The target is a YfiR family protein from Novosphingobium, and the sequence used here may be a single domain of it. Its binding site combines a face formed by helices with an adjoining strand and nearby loops. The binder is a 70-residue minibinder. All the structures and outcomes that follow are computed predictions, and none has been measured.

Target sequence: MRKPLLLHVLGSVLFAAGPVRAAPVDPNALKAAITLNLIRYIEIPDERGDGTIRLCVRRDLSAASQMARLNGRRLEKRTIAYRSIDDGAATGCDVVMLGEAGRSEVQRYRQQGRVIIGEGAGMLDTGATIGLLRTGNQIRFEINLKAAREAGVTISSKILRLAARVQQ

Starting binder: MELLFILEFEHEEKGVWKAYVYKDPENGEYEITIVDEDGETRVTKRVDSAEYTQYEVGEIAFNLALELLE

Computed backbone of the complex, before any changes:
Amino acid sequence: MRKPLLLHVLGSVLFAAGPVRAAPVDPNALKAAITLNLIRYIEIPDERGDGTIRLCVRRDLSAASQMARLNGRRLEKRTIAYRSIDDGAATGCDVVMLGEAGRSEVQRYRQQGRVIIGEGAGMLDTGATIGLLRTGNQIRFEINLKAAREAGVTISSKILRLAARVQQ
Amino acid sequence: MELLFILEFEHEEKGVWKAYVYKDPENGEYEITIVDEDGETRVTKRVDSAEYTQYEVGEIAFNLALELLE
């Protein structure tokens, strides 16, 4: 003999507003994280004596808002000082972050800024100090050691040994 | 587990190593897996997603790999 079936009302709809999905990491947030860690291992002379590392980011860079979040981050005895810049205005910068800047822009910023970080294949050939290479969710970096020496900065052997390429 | 990103390191002596960063939606943790050139897992670390942002987990992953590869 089968028991009579009880009719149950499903009342759990209120908390099933749909699955909460973790969004993929914002590529710009990943770039900001990598940039901070690379700067941590670059010795930049404190010529101003104010204990800052001035991180200058082109206003039109897609990563600019995420890079701005690095403002005030402590790096041992130095502090990141974020600055938004316009085309050609990098005087007093310790680090200049460029997106897909061309060769002529890299040389201009090299003359005004100390460390140039750019994104894309072949960035080191333009004279940038550091190249970020992204393929999907994967990021690696390359270092132009000649450009670093010309900028008067010292790059820790720890990150030199981890670069996908070191251009002498 | 949801893969968030991969950091790739290329060491002259130890080859290509990768730090995989995952989000575990069931228990609120991030998982960092450091994988050597041969595809072997060398380190696995979990951190509480209530205490760390994805940004901070990226910093942790970078530094774990650096410690293993220095």

In the starting model, the binder's first strand pairs with the target's backbone at N137 and I139, and its F5, L7 and F9 lie against hydrophobic target residues. The binder's helix runs across the rest of the site, with Y55 near target A32 and A33, F62 against target N37, Y41, F141 and I159, and L66 and L69 against target L162. Each variant carries one mutation and is compared with the baseline, the best design up to that point.

The first variant, E10→Q, ranks about level with the starting design. At the end of the binder's first strand, glutamate and glutamine both make a backbone hydrogen bond with target L162 and rest against target A164. A backbone bond does not need a particular side chain, which may be why removing the charge matters little. Elsewhere, the salt bridge from binder E59 to target R73 drops out. The baseline stays.

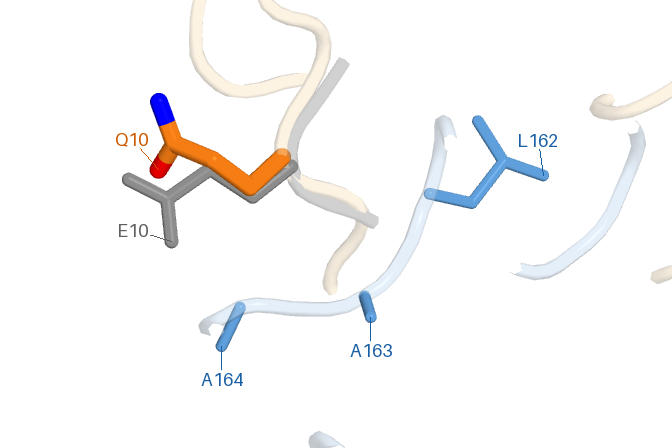
E10→Q beside target L162, A163 and A164, with the old side chain in gray, the new one in orange and the target's residues in blue. Dashes in these pictures mark polar contacts in a single prediction; some don't hold up in repeat predictions, and the text doesn't count them.

F62→M, in the binder's helix, is computed to be unfavorable. Phenylalanine fits among target N37, Y41, F141 and I159, whereas the methionine variant cannot be placed with confidence, so its contacts are unknown. Methionine is also hydrophobic, but it is flexible and has no flat ring to offer the two aromatic neighbors. F62 is retained.

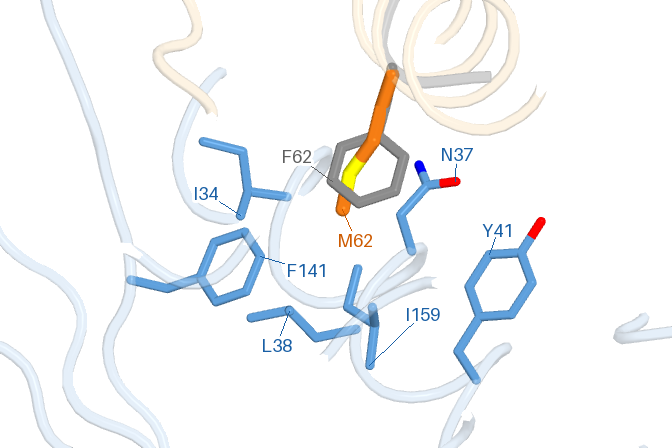
F62→M among target I34, N37, L38, Y41, F141 and I159.

With E10→H, the modelled interaction gets stronger. Histidine keeps the same backbone bond to target L162 and the same contact with target A164. Elsewhere, binder Y55 reaches target R69, while binder L7 loses target I34 and binder H11 loses its hydrogen bond and packing with target R161. These shifts do not explain the gain, and losing the negative charge is unlikely to be the whole reason, since glutamine did that too. H10 joins the baseline.

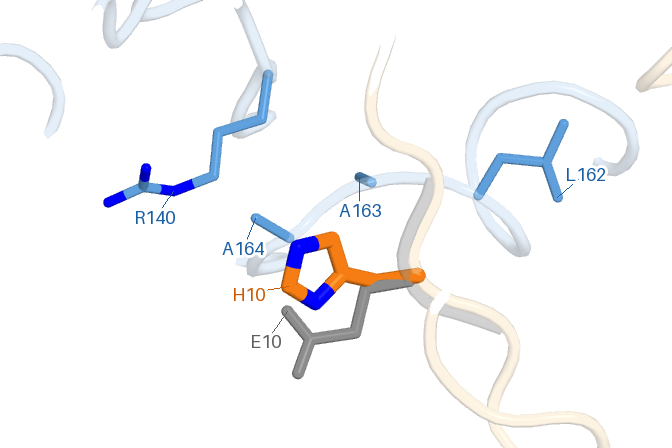
E10→H near target R140, L162, A163 and A164.

The variant with L66→Q ranks lower. In the binder's helix, leucine touches target Y41, K158 and L162, and glutamine holds only the latter two. Binder E70 also loses its salt bridge to target K158, although binder H10 picks up target A163. A polar amide is probably a poor match for a spot lined by a tyrosine ring and a leucine. The mutation is dropped.

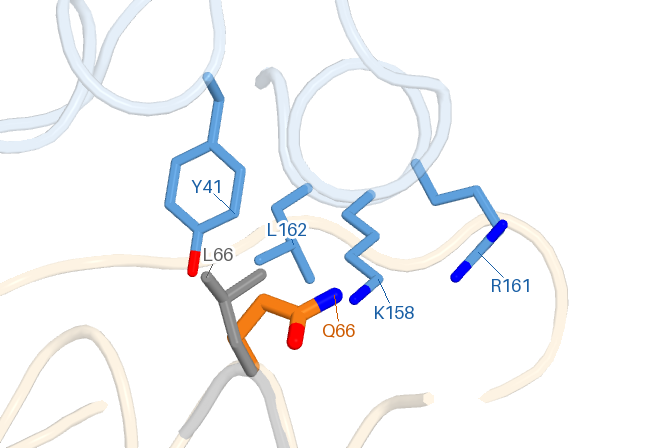
L66→Q with target Y41, K158, R161 and L162.

F62→Q makes the modelled interaction far weaker. In the present baseline, the binder's phenylalanine contacts target L38 as well as N37, Y41, F141 and I159. With glutamine, the predicted arrangement of the two proteins is too uncertain to read. This pocket is mostly nonpolar, and glutamine gives up both the ring and the hydrophobic character, which plausibly explains why it fares worse than methionine. The baseline keeps F62.

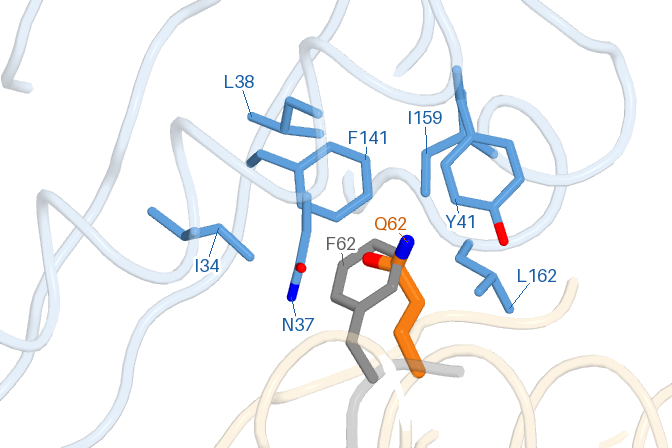
F62→Q surrounded by target I34, N37, L38, Y41, F141, I159 and L162.

K18→R, on the binder's second strand, is computed to be essentially neutral. Lysine and arginine both only graze target Q138, so this exchange of one positive side chain for another happens at the margin of the interface. The contact between binder Y55 and target R69 disappears with no evident cost. K18 stays.

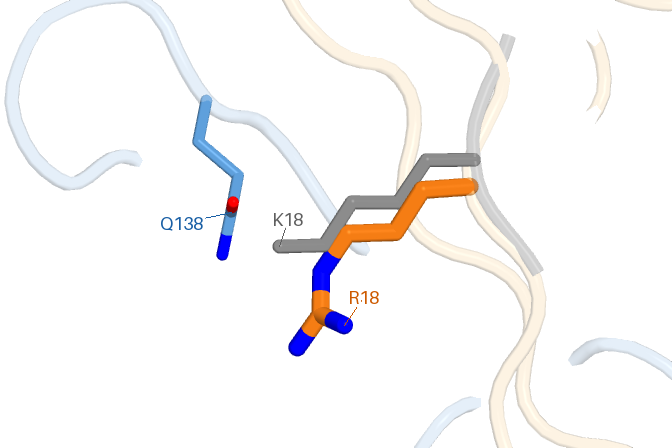
K18→R next to target Q138.

For F9→Y, on the binder's first strand, the computed effect is unfavorable. Both rings lie against target L162, and the one contact lost is elsewhere, between binder F5 and target V25. Tyrosine adds a hydroxyl that finds no hydrogen-bond partner on the target. Placing an unpaired polar group in hydrophobic surroundings may be the cost, though the contacts alone do not settle it. The variant is set aside.

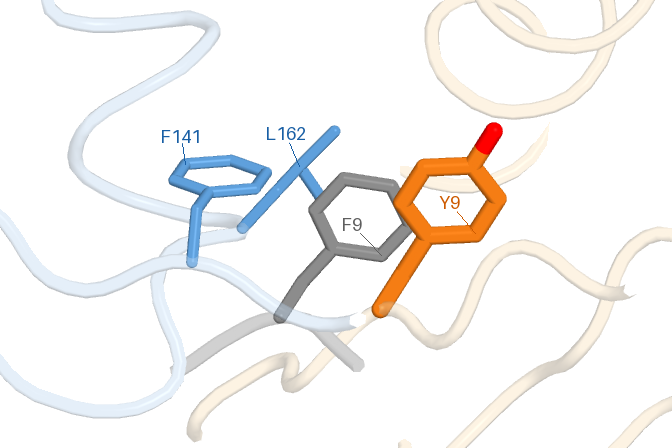
F9→Y beside target F141 and L162.

F62→W ranks below the baseline. Tryptophan keeps the contacts with target N37, L38, Y41 and F141 and adds I34, but it gives up I159, and the salt bridge from binder E70 to target K158 is lost. The larger ring system seems to sit differently in the pocket. Taken with methionine and glutamine, this suggests that the pocket selects for phenylalanine's size and shape, and that being hydrophobic or aromatic is not enough. Phenylalanine remains.

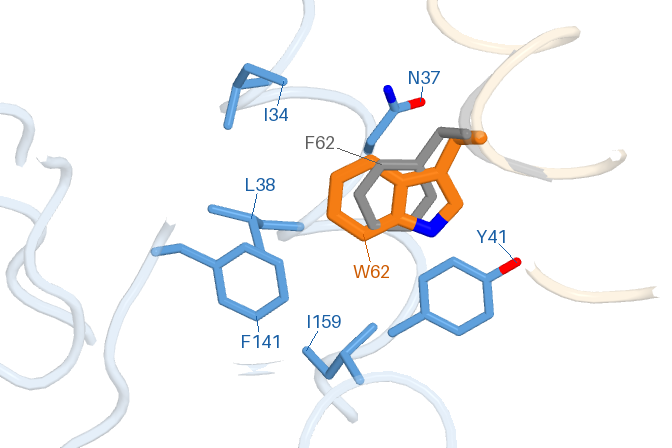
F62→W among target I34, N37, L38, Y41, F141 and I159.

L3→M leaves the modelled interaction about as it was. Near the start of the binder's first strand, either side chain just brushes target N137. Binder F9 gains a contact with target F141 and binder H10 gains one with target A163, yet the ranking hardly moves, so extra contacts in a model need not mean a better design. The baseline is unchanged.

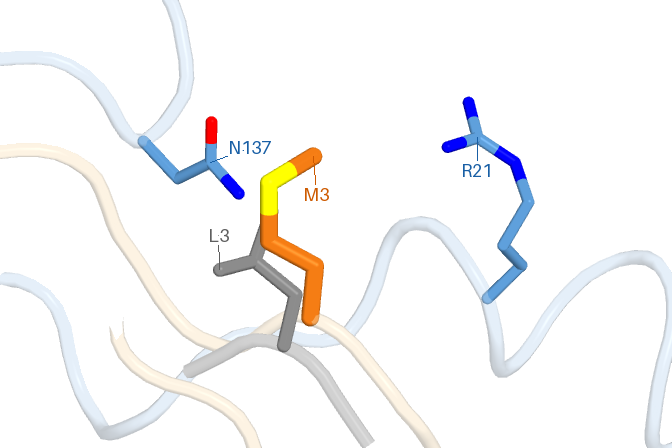
L3→M near target R21 and N137.

At the same position, L3→V also ranks about even. Valine, like leucine, scarcely reaches target N137, while elsewhere binder F9 meets target F141 and binder E70 settles against target K158. A longer and a shorter side chain have now given the same result, which suggests that position 3 contributes little to the interface. L3 is kept.

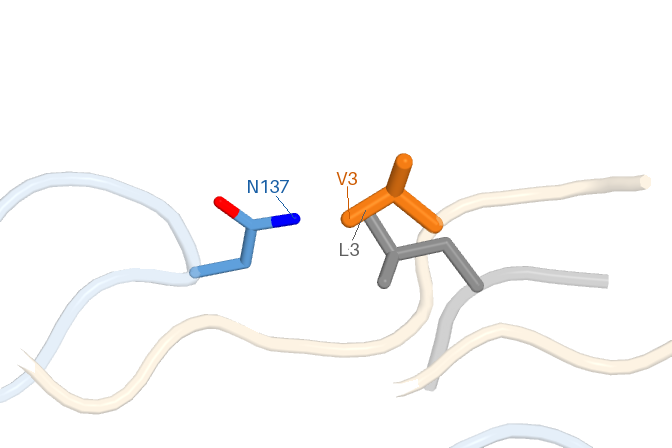
L3→V next to target N137.

The modelled interaction gets weaker with I6→D. This binder residue makes the backbone hydrogen bonds to target N137 and I139, and its side chain lies against target Q138. Aspartate preserves all of this and adds a hydrogen bond to Q138. Binder L7 also regains target I34, and binder Y55 trades target R69 for a bond to the backbone of target D26. The contacts therefore do not account for the decline. One possibility is that aspartate, which suits strands poorly and is costly to strip of water, supports the pairing less well than a β-branched isoleucine. I6 stays in place.

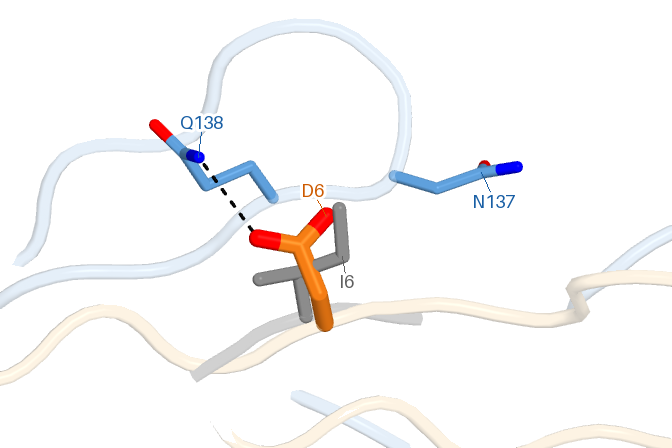
I6→D alongside target N137 and Q138.

L69→K, near the end of the binder's helix, is computed to be unfavorable. Leucine rests on target L162, but lysine lies against target K158 and R161, bringing its positive charge close to that of R161. Binder H10 loses its backbone bond to target L162, and binder Y55 loses target A29 and R69. A new salt bridge from binder E12 to target R161 and a contact from binder F62 to target L162 do not compensate. The likely cause is that a hydrophobic contact has been exchanged for charge repulsion. The mutation is not carried forward.

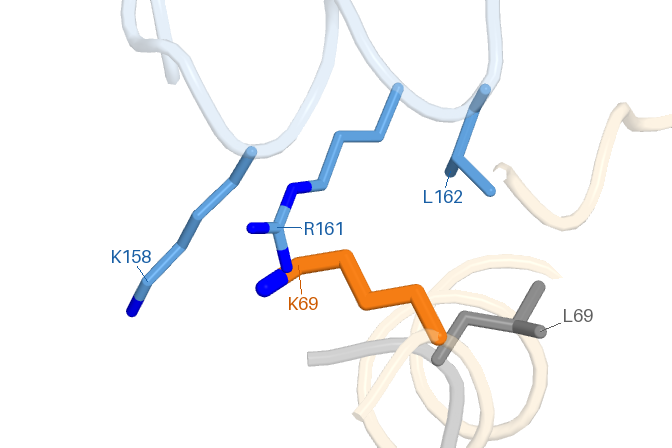
L69→K with target K158, R161 and L162.

The L7→I variant ranks higher. In the baseline, this leucine on the binder's first strand only skims target L30 and I139, whereas isoleucine packs against target I34 and I139. Binder E70 also gains packing with target K158. The two side chains are equal in size, but isoleucine branches closer to the backbone, a shape that favors strands and appears to fill this hydrophobic patch better. I7 becomes part of the baseline.

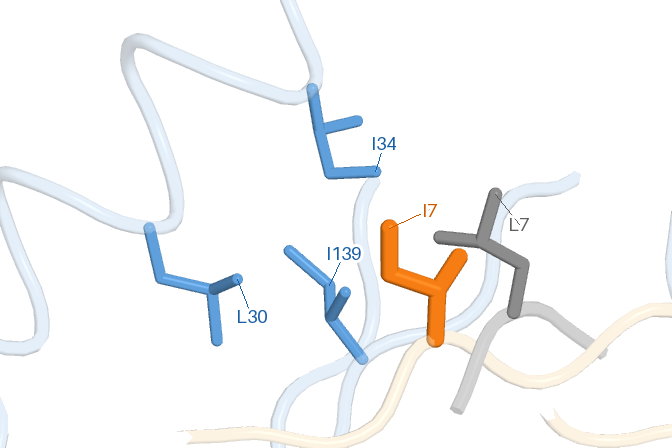
L7→I against target L30, I34 and I139.

Tried on this new baseline, K18→R again makes no appreciable difference to the ranking. This time the binder's arginine forms a hydrogen bond with target Q138, which the lysine hardly reaches. A bond at the edge of an interface competes with water, so its net value may be small. Lysine is retained.

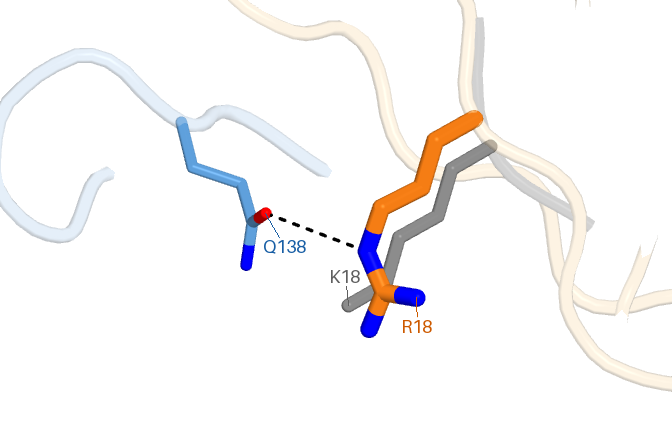
K18→R and the neighboring target residue Q138.

L66→V is computed to be favorable. The binder's valine touches the same target residues as leucine, namely Y41, K158 and L162, so the contacts do not reveal the reason. Unlike the glutamine tried here earlier, valine keeps the position nonpolar, and its smaller bulk may let the helix sit more comfortably against the target. V66 is carried forward.

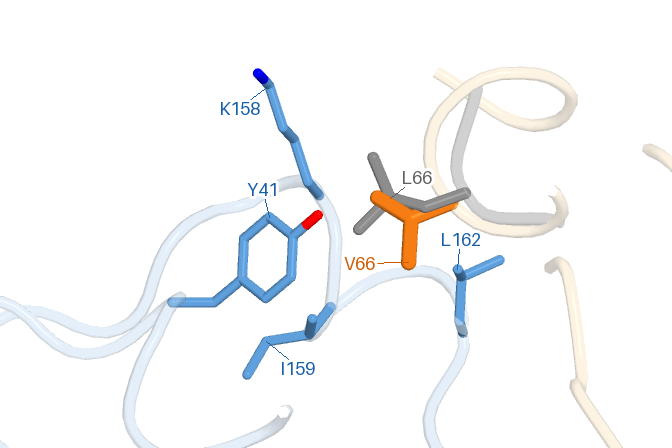
L66→V among target Y41, K158, I159 and L162.

With Y55→Q, the modelled interaction grows stronger. In the current baseline, this tyrosine early in the binder's helix contacts only target A29, while glutamine lies against A29, A32 and A33. One turn along, binder E59 gains packing with target A33 and L36 and exchanges its packing on target N37 for a hydrogen bond involving the backbone. Alanines leave a shallow surface, and a slimmer, more flexible side chain probably lets the two helices meet more closely than a bulky ring does. Q55 enters the baseline.

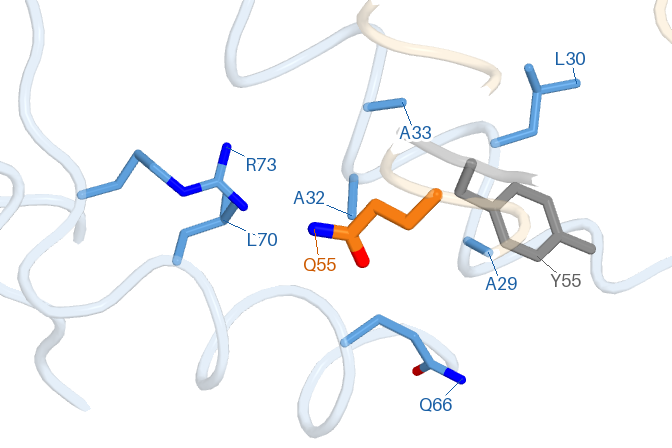
Y55→Q near target A29, L30, A32, A33, Q66, L70 and R73.

E70→D ranks about the same as the baseline. At the binder's C-terminus, both acids lie against target K158 and form a salt bridge with it, and aspartate adds a second bridge to target R161. Exposed ion pairs at a mobile chain end often contribute little, which may explain why the extra one brings no clear benefit. E70 stays.

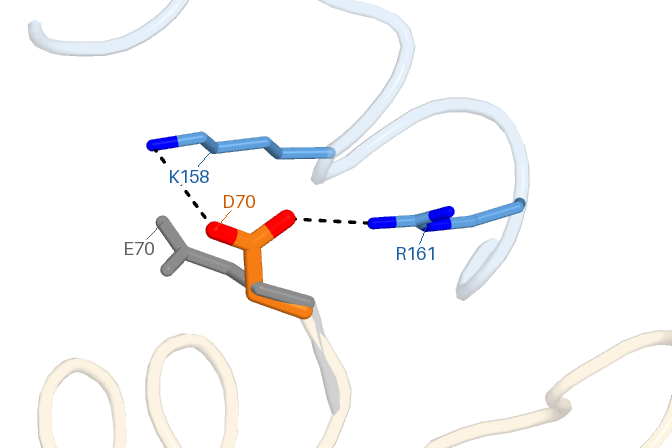
E70→D beside target K158 and R161.

The best design overall carries L7→I, E10→H, Y55→Q and L66→V. It ranks far higher than the starting binder, and its interface is predicted with confidence.

Final binder: MELLFIIEFHHEEKGVWKAYVYKDPENGEYEITIVDEDGETRVTKRVDSAEYTQQEVGEIAFNLAVELLE

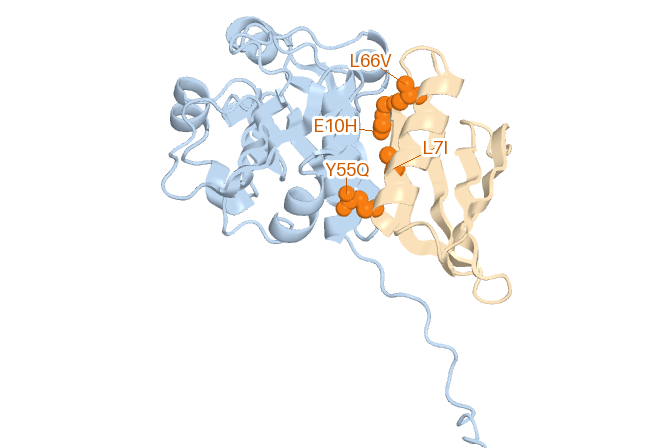
The whole final complex, with the target in pale blue, the binder in pale orange and the side chains that differ from the start as orange spheres.

The predictions favor a binder that pairs a strand with the target's backbone at N137 and I139 and lays a helix across the neighboring hydrophobic surface. On the binder's strand, they favor isoleucine over aspartate at position 6, isoleucine at 7 to pack on target L30, I34 and I139, and phenylalanine at 9 against target F141 and L162. Histidine is preferred at binder position 10, for reasons the contacts leave open.

On the binder's helix, the predictions favor phenylalanine at 62, in the pocket formed by target I34, N37, L38, Y41, F141 and I159, where every replacement tried ranks lower. They also favor a slender glutamine at 55 over the target's alanines, a compact nonpolar valine at 66, and leucine at 69 against target L162. Binder positions 3, 18 and 70 tolerate the conservative changes tried. The changes to avoid are polar groups at the hydrophobic positions 6, 9, 62 and 66, extra bulk at 62, and a positive charge at 69 near target K158 and R161.